The target is AriR, a regulator of biofilm formation and acid resistance in Enterobacteriaceae.

Target sequence: MLEDTTIHNAITDKALSSYFRSSGNLLEEESAVLGQAVTNLMLSGDNVNNKNIILSLIHSLETTSDILKADVIRKTLEIVLRYTADDM

The site is mostly helical, with hydrophobic I54, L55, I58, L61, I67, L68, L77 and L81 set among charged K51, E62, D71, R74 and E78. T84, A85 and D86 lie in an adjoining loop.

Starting minibinder: PSEEELFRAAERKLEELGGEIAEELKEIFERYRARMRRMRILARAFRRDPSPEVKREIARVAREIARLERELLRLMREANQ

Here is the predicted structure of the unmutated complex.
Amino acid sequence: MLEDTTIHNAITDKALSSYFRSSGNLLEEESAVLGQAVTNLMLSGDNVNNKNIILSLIHSLETTSDILKADVIRKTLEIVLRYTADDM
Amino acid sequence: PSEEELFRAAERKLEELGGEIAEELKEIFERYRARMRRMRILARAFRRDPSPEVKREIARVAREIARLERELLRLMREANQ
């Protein structure tokens, strides 16, 4: 089980990391979902970038059988999409 | 697996409800399932090309899922009252 600081330091997009850390309890469930996605990426040896986070969240969303859990995952996905910049 | 599991749960609720609520629940769930299939297709496209266009489409579909989730939860709560 990874500590919160370790998870956020692993996230390449520091604006994304900062947004979740600054939210306090307002995004508690979404932060847990993000943390699990980051943990899964770290354990599989993948880069913890926004592309891989988005793909991980979509996988979780499409495989979840609980509508309430899906709602939290979808909200987390929408946040990450917003922070995945158009600066291409 | 999970998309099929959601569909089977809705079918069980339809058998319990009957009538117009059962028809509405089935219609909403079919749209929800279609959006999940669309999301899977978009994920494959995004893996190959993480373009702003694909990203925006993922976001749009996510918002459509949000609307369908609210309707499904509303109908399921009404059915259990």

The binder meets the site mainly through its second and third helices. All structures and binding effects here are computed, not measured. Mutations are always in the binder, and each trial modifies the best design so far, called the reference.

## Trial 1

When E3V/Y32Q is introduced, predicted binding is greatly weakened. In the reference, binder E3 (helix 1) only grazes target E62, and binder Y32 (helix 2) grazes target A70. Such faint contacts do not explain why the variant has no reliable pose.

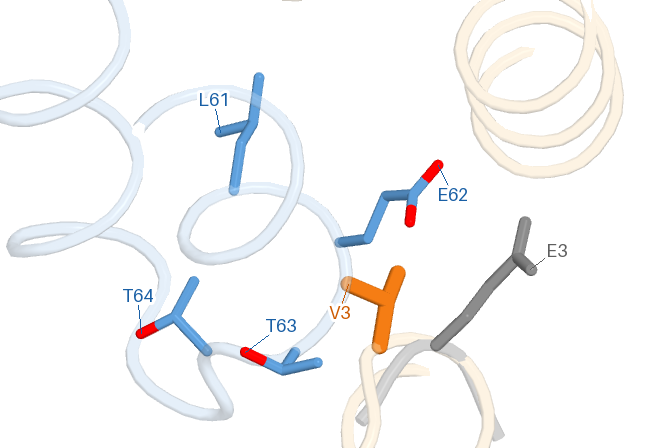
E3V near target E62 and T63, with the old side chain gray, the new one orange and target residues blue. Dashes in these pictures mark polar contacts in a single prediction; the text follows the consensus of the predictions, so the two can differ.

## Trial 2

Carrying E3D/I58V, the modelled complex appears about as stable as the reference. Binder D3 makes no lasting contact. In helix 3, the shorter V58 keeps target I58 but loses target L81, while binder M39 picks up target L61, perhaps compensating. The reference is retained.

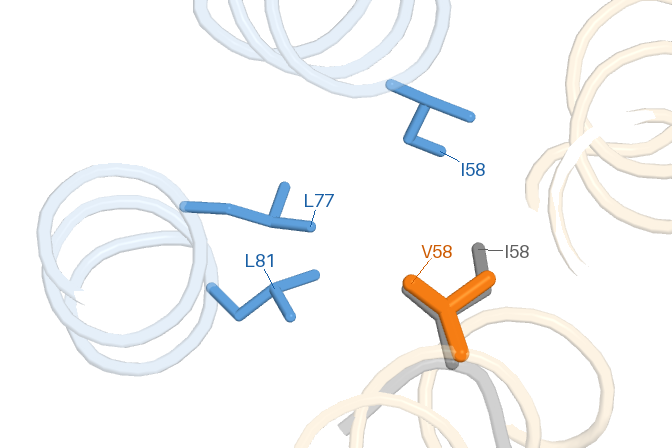
I58V beside target I58, L77 and L81.

## Trial 3

With M36E/K55Y, binding is expected to fall sharply, and no dependable pose emerges. Binder M36 (helix 2) normally rests on target L61, a poor partner for a carboxylate. Binder K55 (helix 3) lies against target L81 and T84, hydrogen-bonds to the T84 backbone and forms a salt bridge with D86. Either replacement could be responsible.

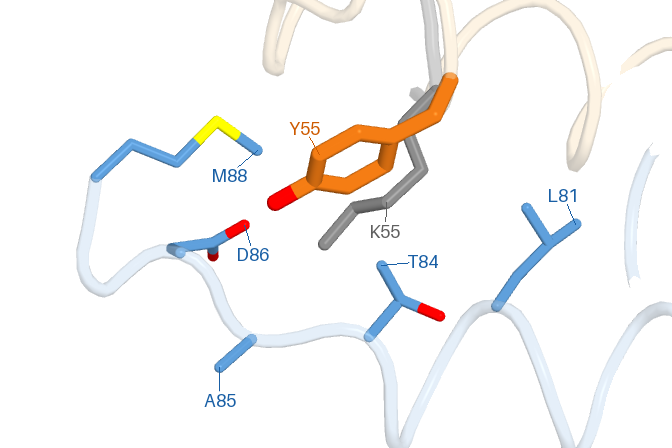
K55Y overlaid on the reference pose, near target L81, T84 and D86.

## Trial 4

Were the binder to take on L73W, the predicted result would be a large loss of binding. Binder L73, late in helix 3, fits against target I67 and L68. Tryptophan is also hydrophobic, so its bulk and shape are the likelier problem.

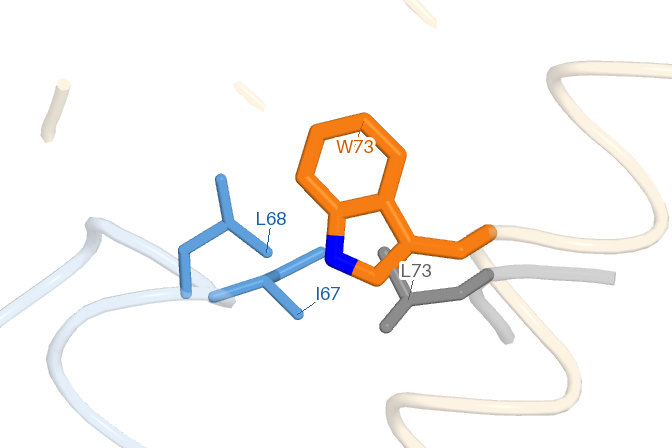
L73W beside target I67 and L68.

## Trial 5

When P50Y/K55I is introduced, computed binding is much weaker. Binder P50 touches target K51 from the loop between helices 2 and 3, and tyrosine may loosen that turn. Isoleucine at 55 cannot make lysine's polar contacts with target T84 and D86. The two effects cannot be separated.

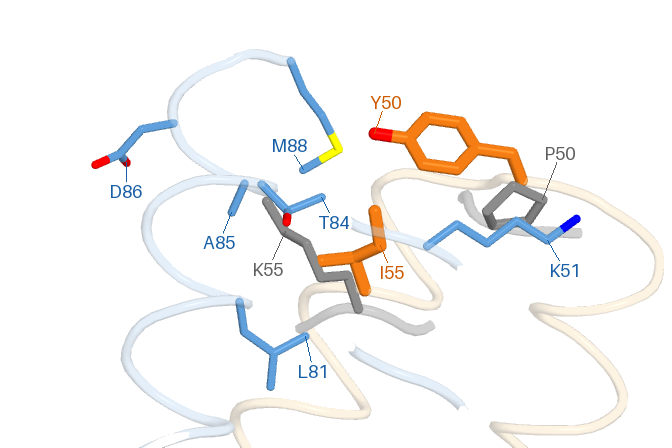
P50Y/K55I with target K51, L81, T84 and D86.

## Trial 6

Carrying Y32N, the predicted complex appears far less stable than the reference. The tyrosine's glancing contact with target A70 hardly accounts for this. Its ring may support the binder's own fold, which would also fit the result with Y32Q in trial 1.

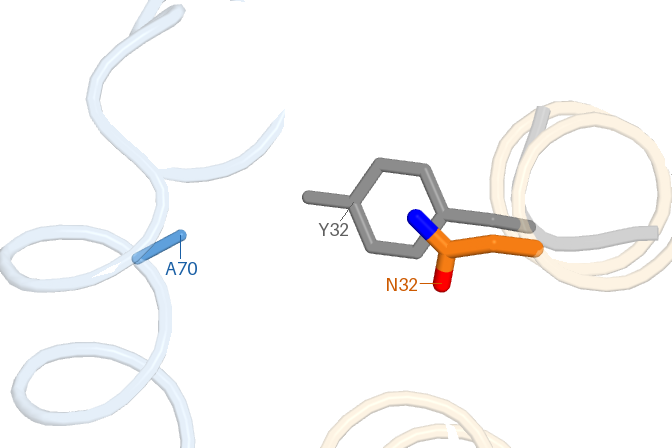
Y32N near target A70.

## Trial 7

For A43I/R63D, binding is expected to drop steeply. Binder A43 (helix 2) sits against target I58, where a branched side chain may not fit. Binder R63 (helix 3) just reaches target E78, which could repel an aspartate. Crowding and charge are both plausible causes.

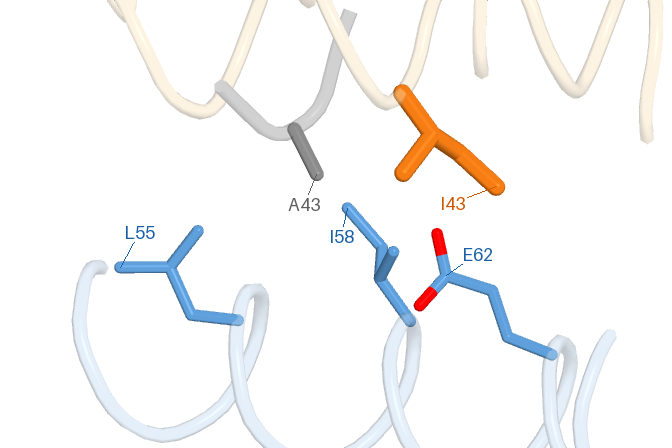
A43I facing target L55, I58 and E62.

## Trial 8

Adopting S2M/K55N would bring a large predicted loss of binding. Binder S2, at the N-terminus, merely brushes target T63 and S65. Asparagine at 55 is polar but short and neutral, and probably cannot reach the target loop as lysine does, although S2M may contribute.

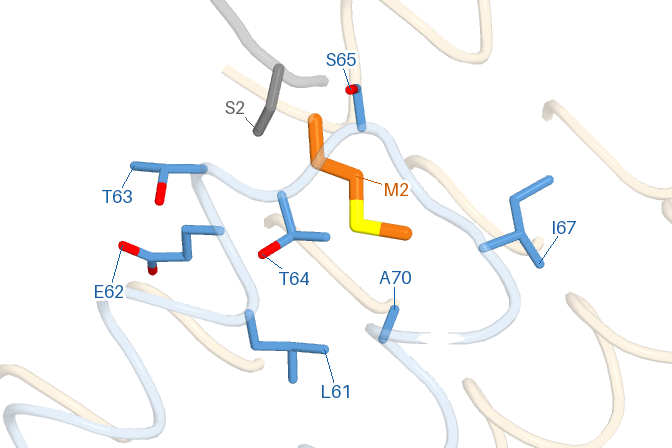
S2M near target T63, T64 and S65.

## Trial 9

When F46L/A62M is introduced, modelled binding weakens severely. Binder F46 (helix 2) covers target K51, I54 and L55, a patch that leucine may fill less well. Binder A62 (helix 3) contacts target E78. With no trustworthy pose, methionine's effect there is unknown.

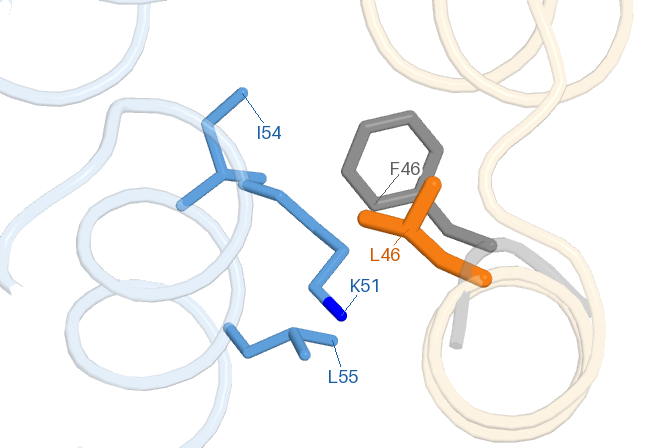
F46L beside target K51, I54 and L55.

## Trial 10

Carrying P52A/A62L, the modelled complex appears more stable than the reference. At the start of helix 3, binder A52 rests on target D86, which proline scarcely reached. Binder L62 extends alanine's contact with target E78 to R74 and L77, though binder I58 loses target L81.

Leucine plausibly fills space between target L77 and the aliphatic parts of its charged neighbours, but either mutation may supply the gain. This variant becomes the reference.

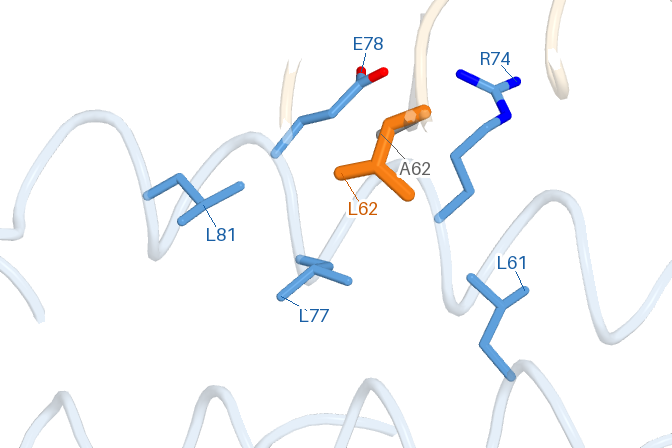
A62L among target R74, L77 and E78.

## Trial 11

With F46Q, binding is expected to decrease greatly. A flexible amide replaces the ring that lies on target I54, L55 and the stem of K51. This lone mutation suggests that the patch needs a broad nonpolar partner.

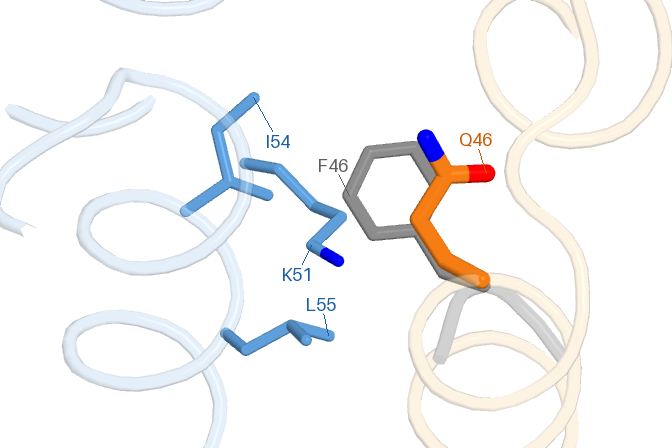
F46Q beside target K51, I54 and L55.

## Trial 12

Were the binder to acquire R40Y/F46I, much of its predicted binding would be lost. Binder R40 (helix 2) lies along target E62 and forms a salt bridge that tyrosine cannot make. Isoleucine at 46, like leucine earlier, keeps hydrophobicity without the ring. Both aliphatic replacements come with a second mutation, so a need for aromaticity remains tentative.

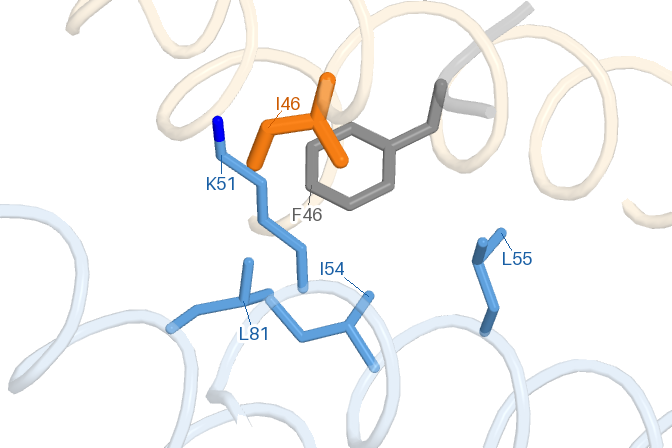
F46I with target K51, I54, L55 and L81.

## Trial 13

When K55Y is introduced alone, predicted binding is drastically weakened. Tyrosine removes the charge that pairs with target D86 and puts a rigid ring where a flexible chain meets L81 and the T84 backbone. This mutation could therefore account for trial 3, leaving M36E unresolved.

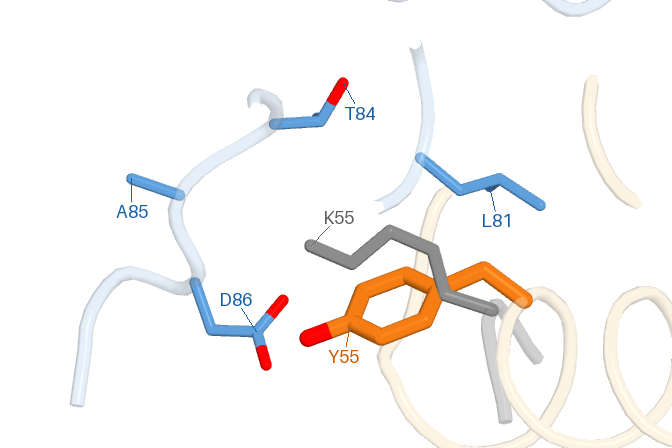
K55Y superimposed on the reference pose, beside target L81, T84, A85 and D86.

## Trial 14

Carrying M39K/L72T, the computed complex appears much less stable. Binder M39 (helix 2) presses on target I58, where lysine's charge could be costly to bury. Binder L72 now only skims target I67, but threonine might weaken helix 3, so the cause is uncertain.

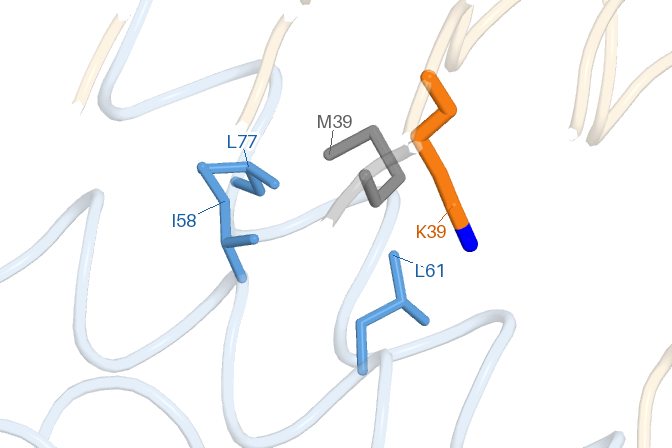
M39K facing target I58, L61 and L77.

## Trial 15

For M39V/K55L, a steep decline in binding is expected. Valine at 39 may be too short to reach target I58. Leucine at 55 could suit target L81 but offers no polar group to T84 or D86. Every neutral replacement at 55 so far accompanies a large predicted loss, though only tyrosine is tested alone.

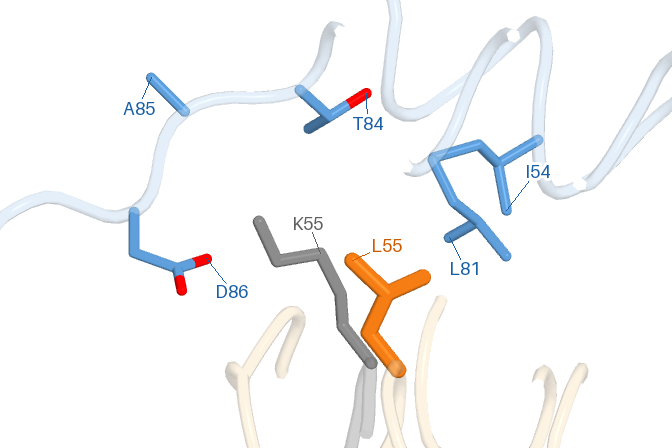
K55L placed on the reference pose, near target L81, T84 and D86.

## Trial 16

Were the binder to take on K55R, the predicted result would be improved binding. Binder R55 lies against both target L81 and T84, while lysine's salt bridge to D86 and hydrogen bond to the T84 backbone disappear. That particular salt bridge is thus dispensable. A long, positively charged side chain seems to be what suits this spot, with arginine offering more surface. K55R is carried forward.

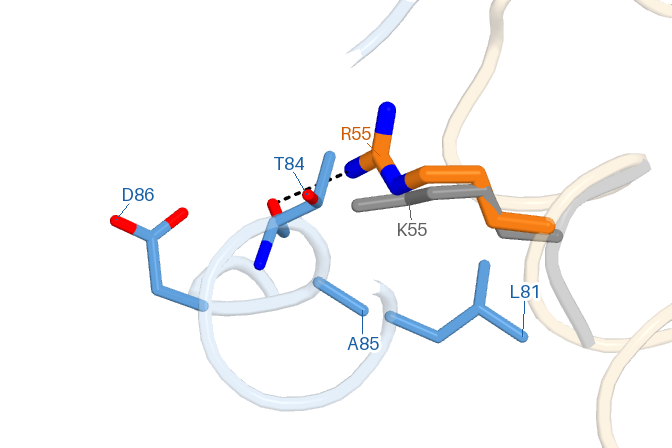
K55R beside target L81, T84, A85 and D86.

## Trial 17

When A66G/E69I is introduced, predicted binding improves. In helix 3, binder E69 contacts target I67 and forms a salt bridge with R74, but sits close to the like-charged D71. Binder I69 gives up that bridge and lies against target I67, A70 and D71. Binder G66 only grazes target D71 and R74, whereas alanine rested on R74.

Nonpolar contact and relief of acid–acid repulsion may outweigh both the lost bridge and a new approach of binder R70 to the like-charged target R74. Neither mutation is isolated, and both are kept.

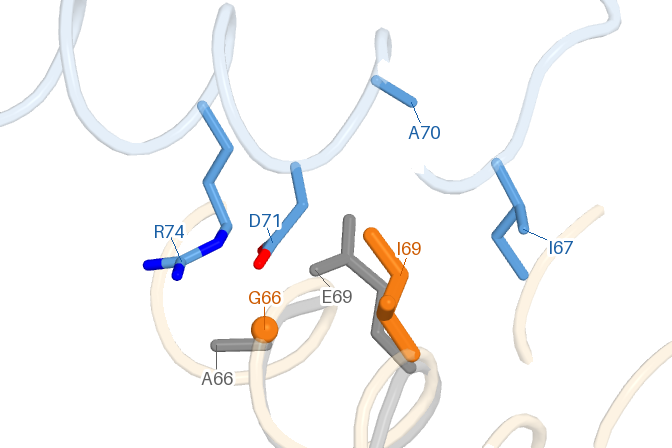
A66G/E69I facing target I67, A70, D71 and R74.

## Overall best design

The best design carries P52A/K55R/A62L/A66G/E69I and is predicted to bind far better than the start, with a confidently modelled interface. In this complex, binder R55 also hydrogen-bonds to the target A85 backbone, and binder I58 again touches target L81.

Final sequence: PSEEELFRAAERKLEELGGEIAEELKEIFERYRARMRRMRILARAFRRDPSAEVRREIARVLREIGRLIRELLRLMREANQ

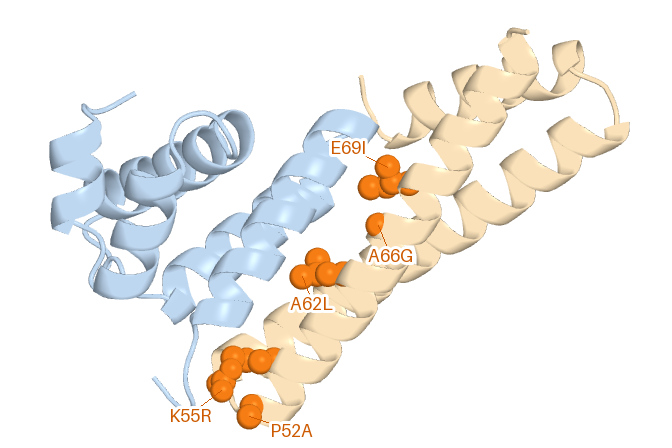
The final complex, with the target pale blue, the binder pale orange and side chains that differ from the start as orange spheres.

## What the target wants

On binder helix 2, the predictions favor a large nonpolar side chain, probably aromatic, at 46 to cover target K51, I54 and L55. The best design also keeps M36 on target L61, M39 and small A43 on target I58, and R40 paired with target E62, although these are only changed in pairs. Binder R47 touches target L55 and hydrogen-bonds to K51.

On helix 3, they favor a long cationic residue at 55, preferably arginine, against target L81 and the adjoining loop. Medium-sized aliphatic residues suit the rest: binder L62 against target R74, L77 and E78, I69 against target I67, A70 and D71, and L73 against target L68. Support for L62 and I69 comes from paired mutations.

The predictions disfavor glutamine at 46, tryptophan at 73, and tyrosine, probably along with other neutral residues, at 55. They also argue against trading binder Y32 for an amide, despite how little it touches the target.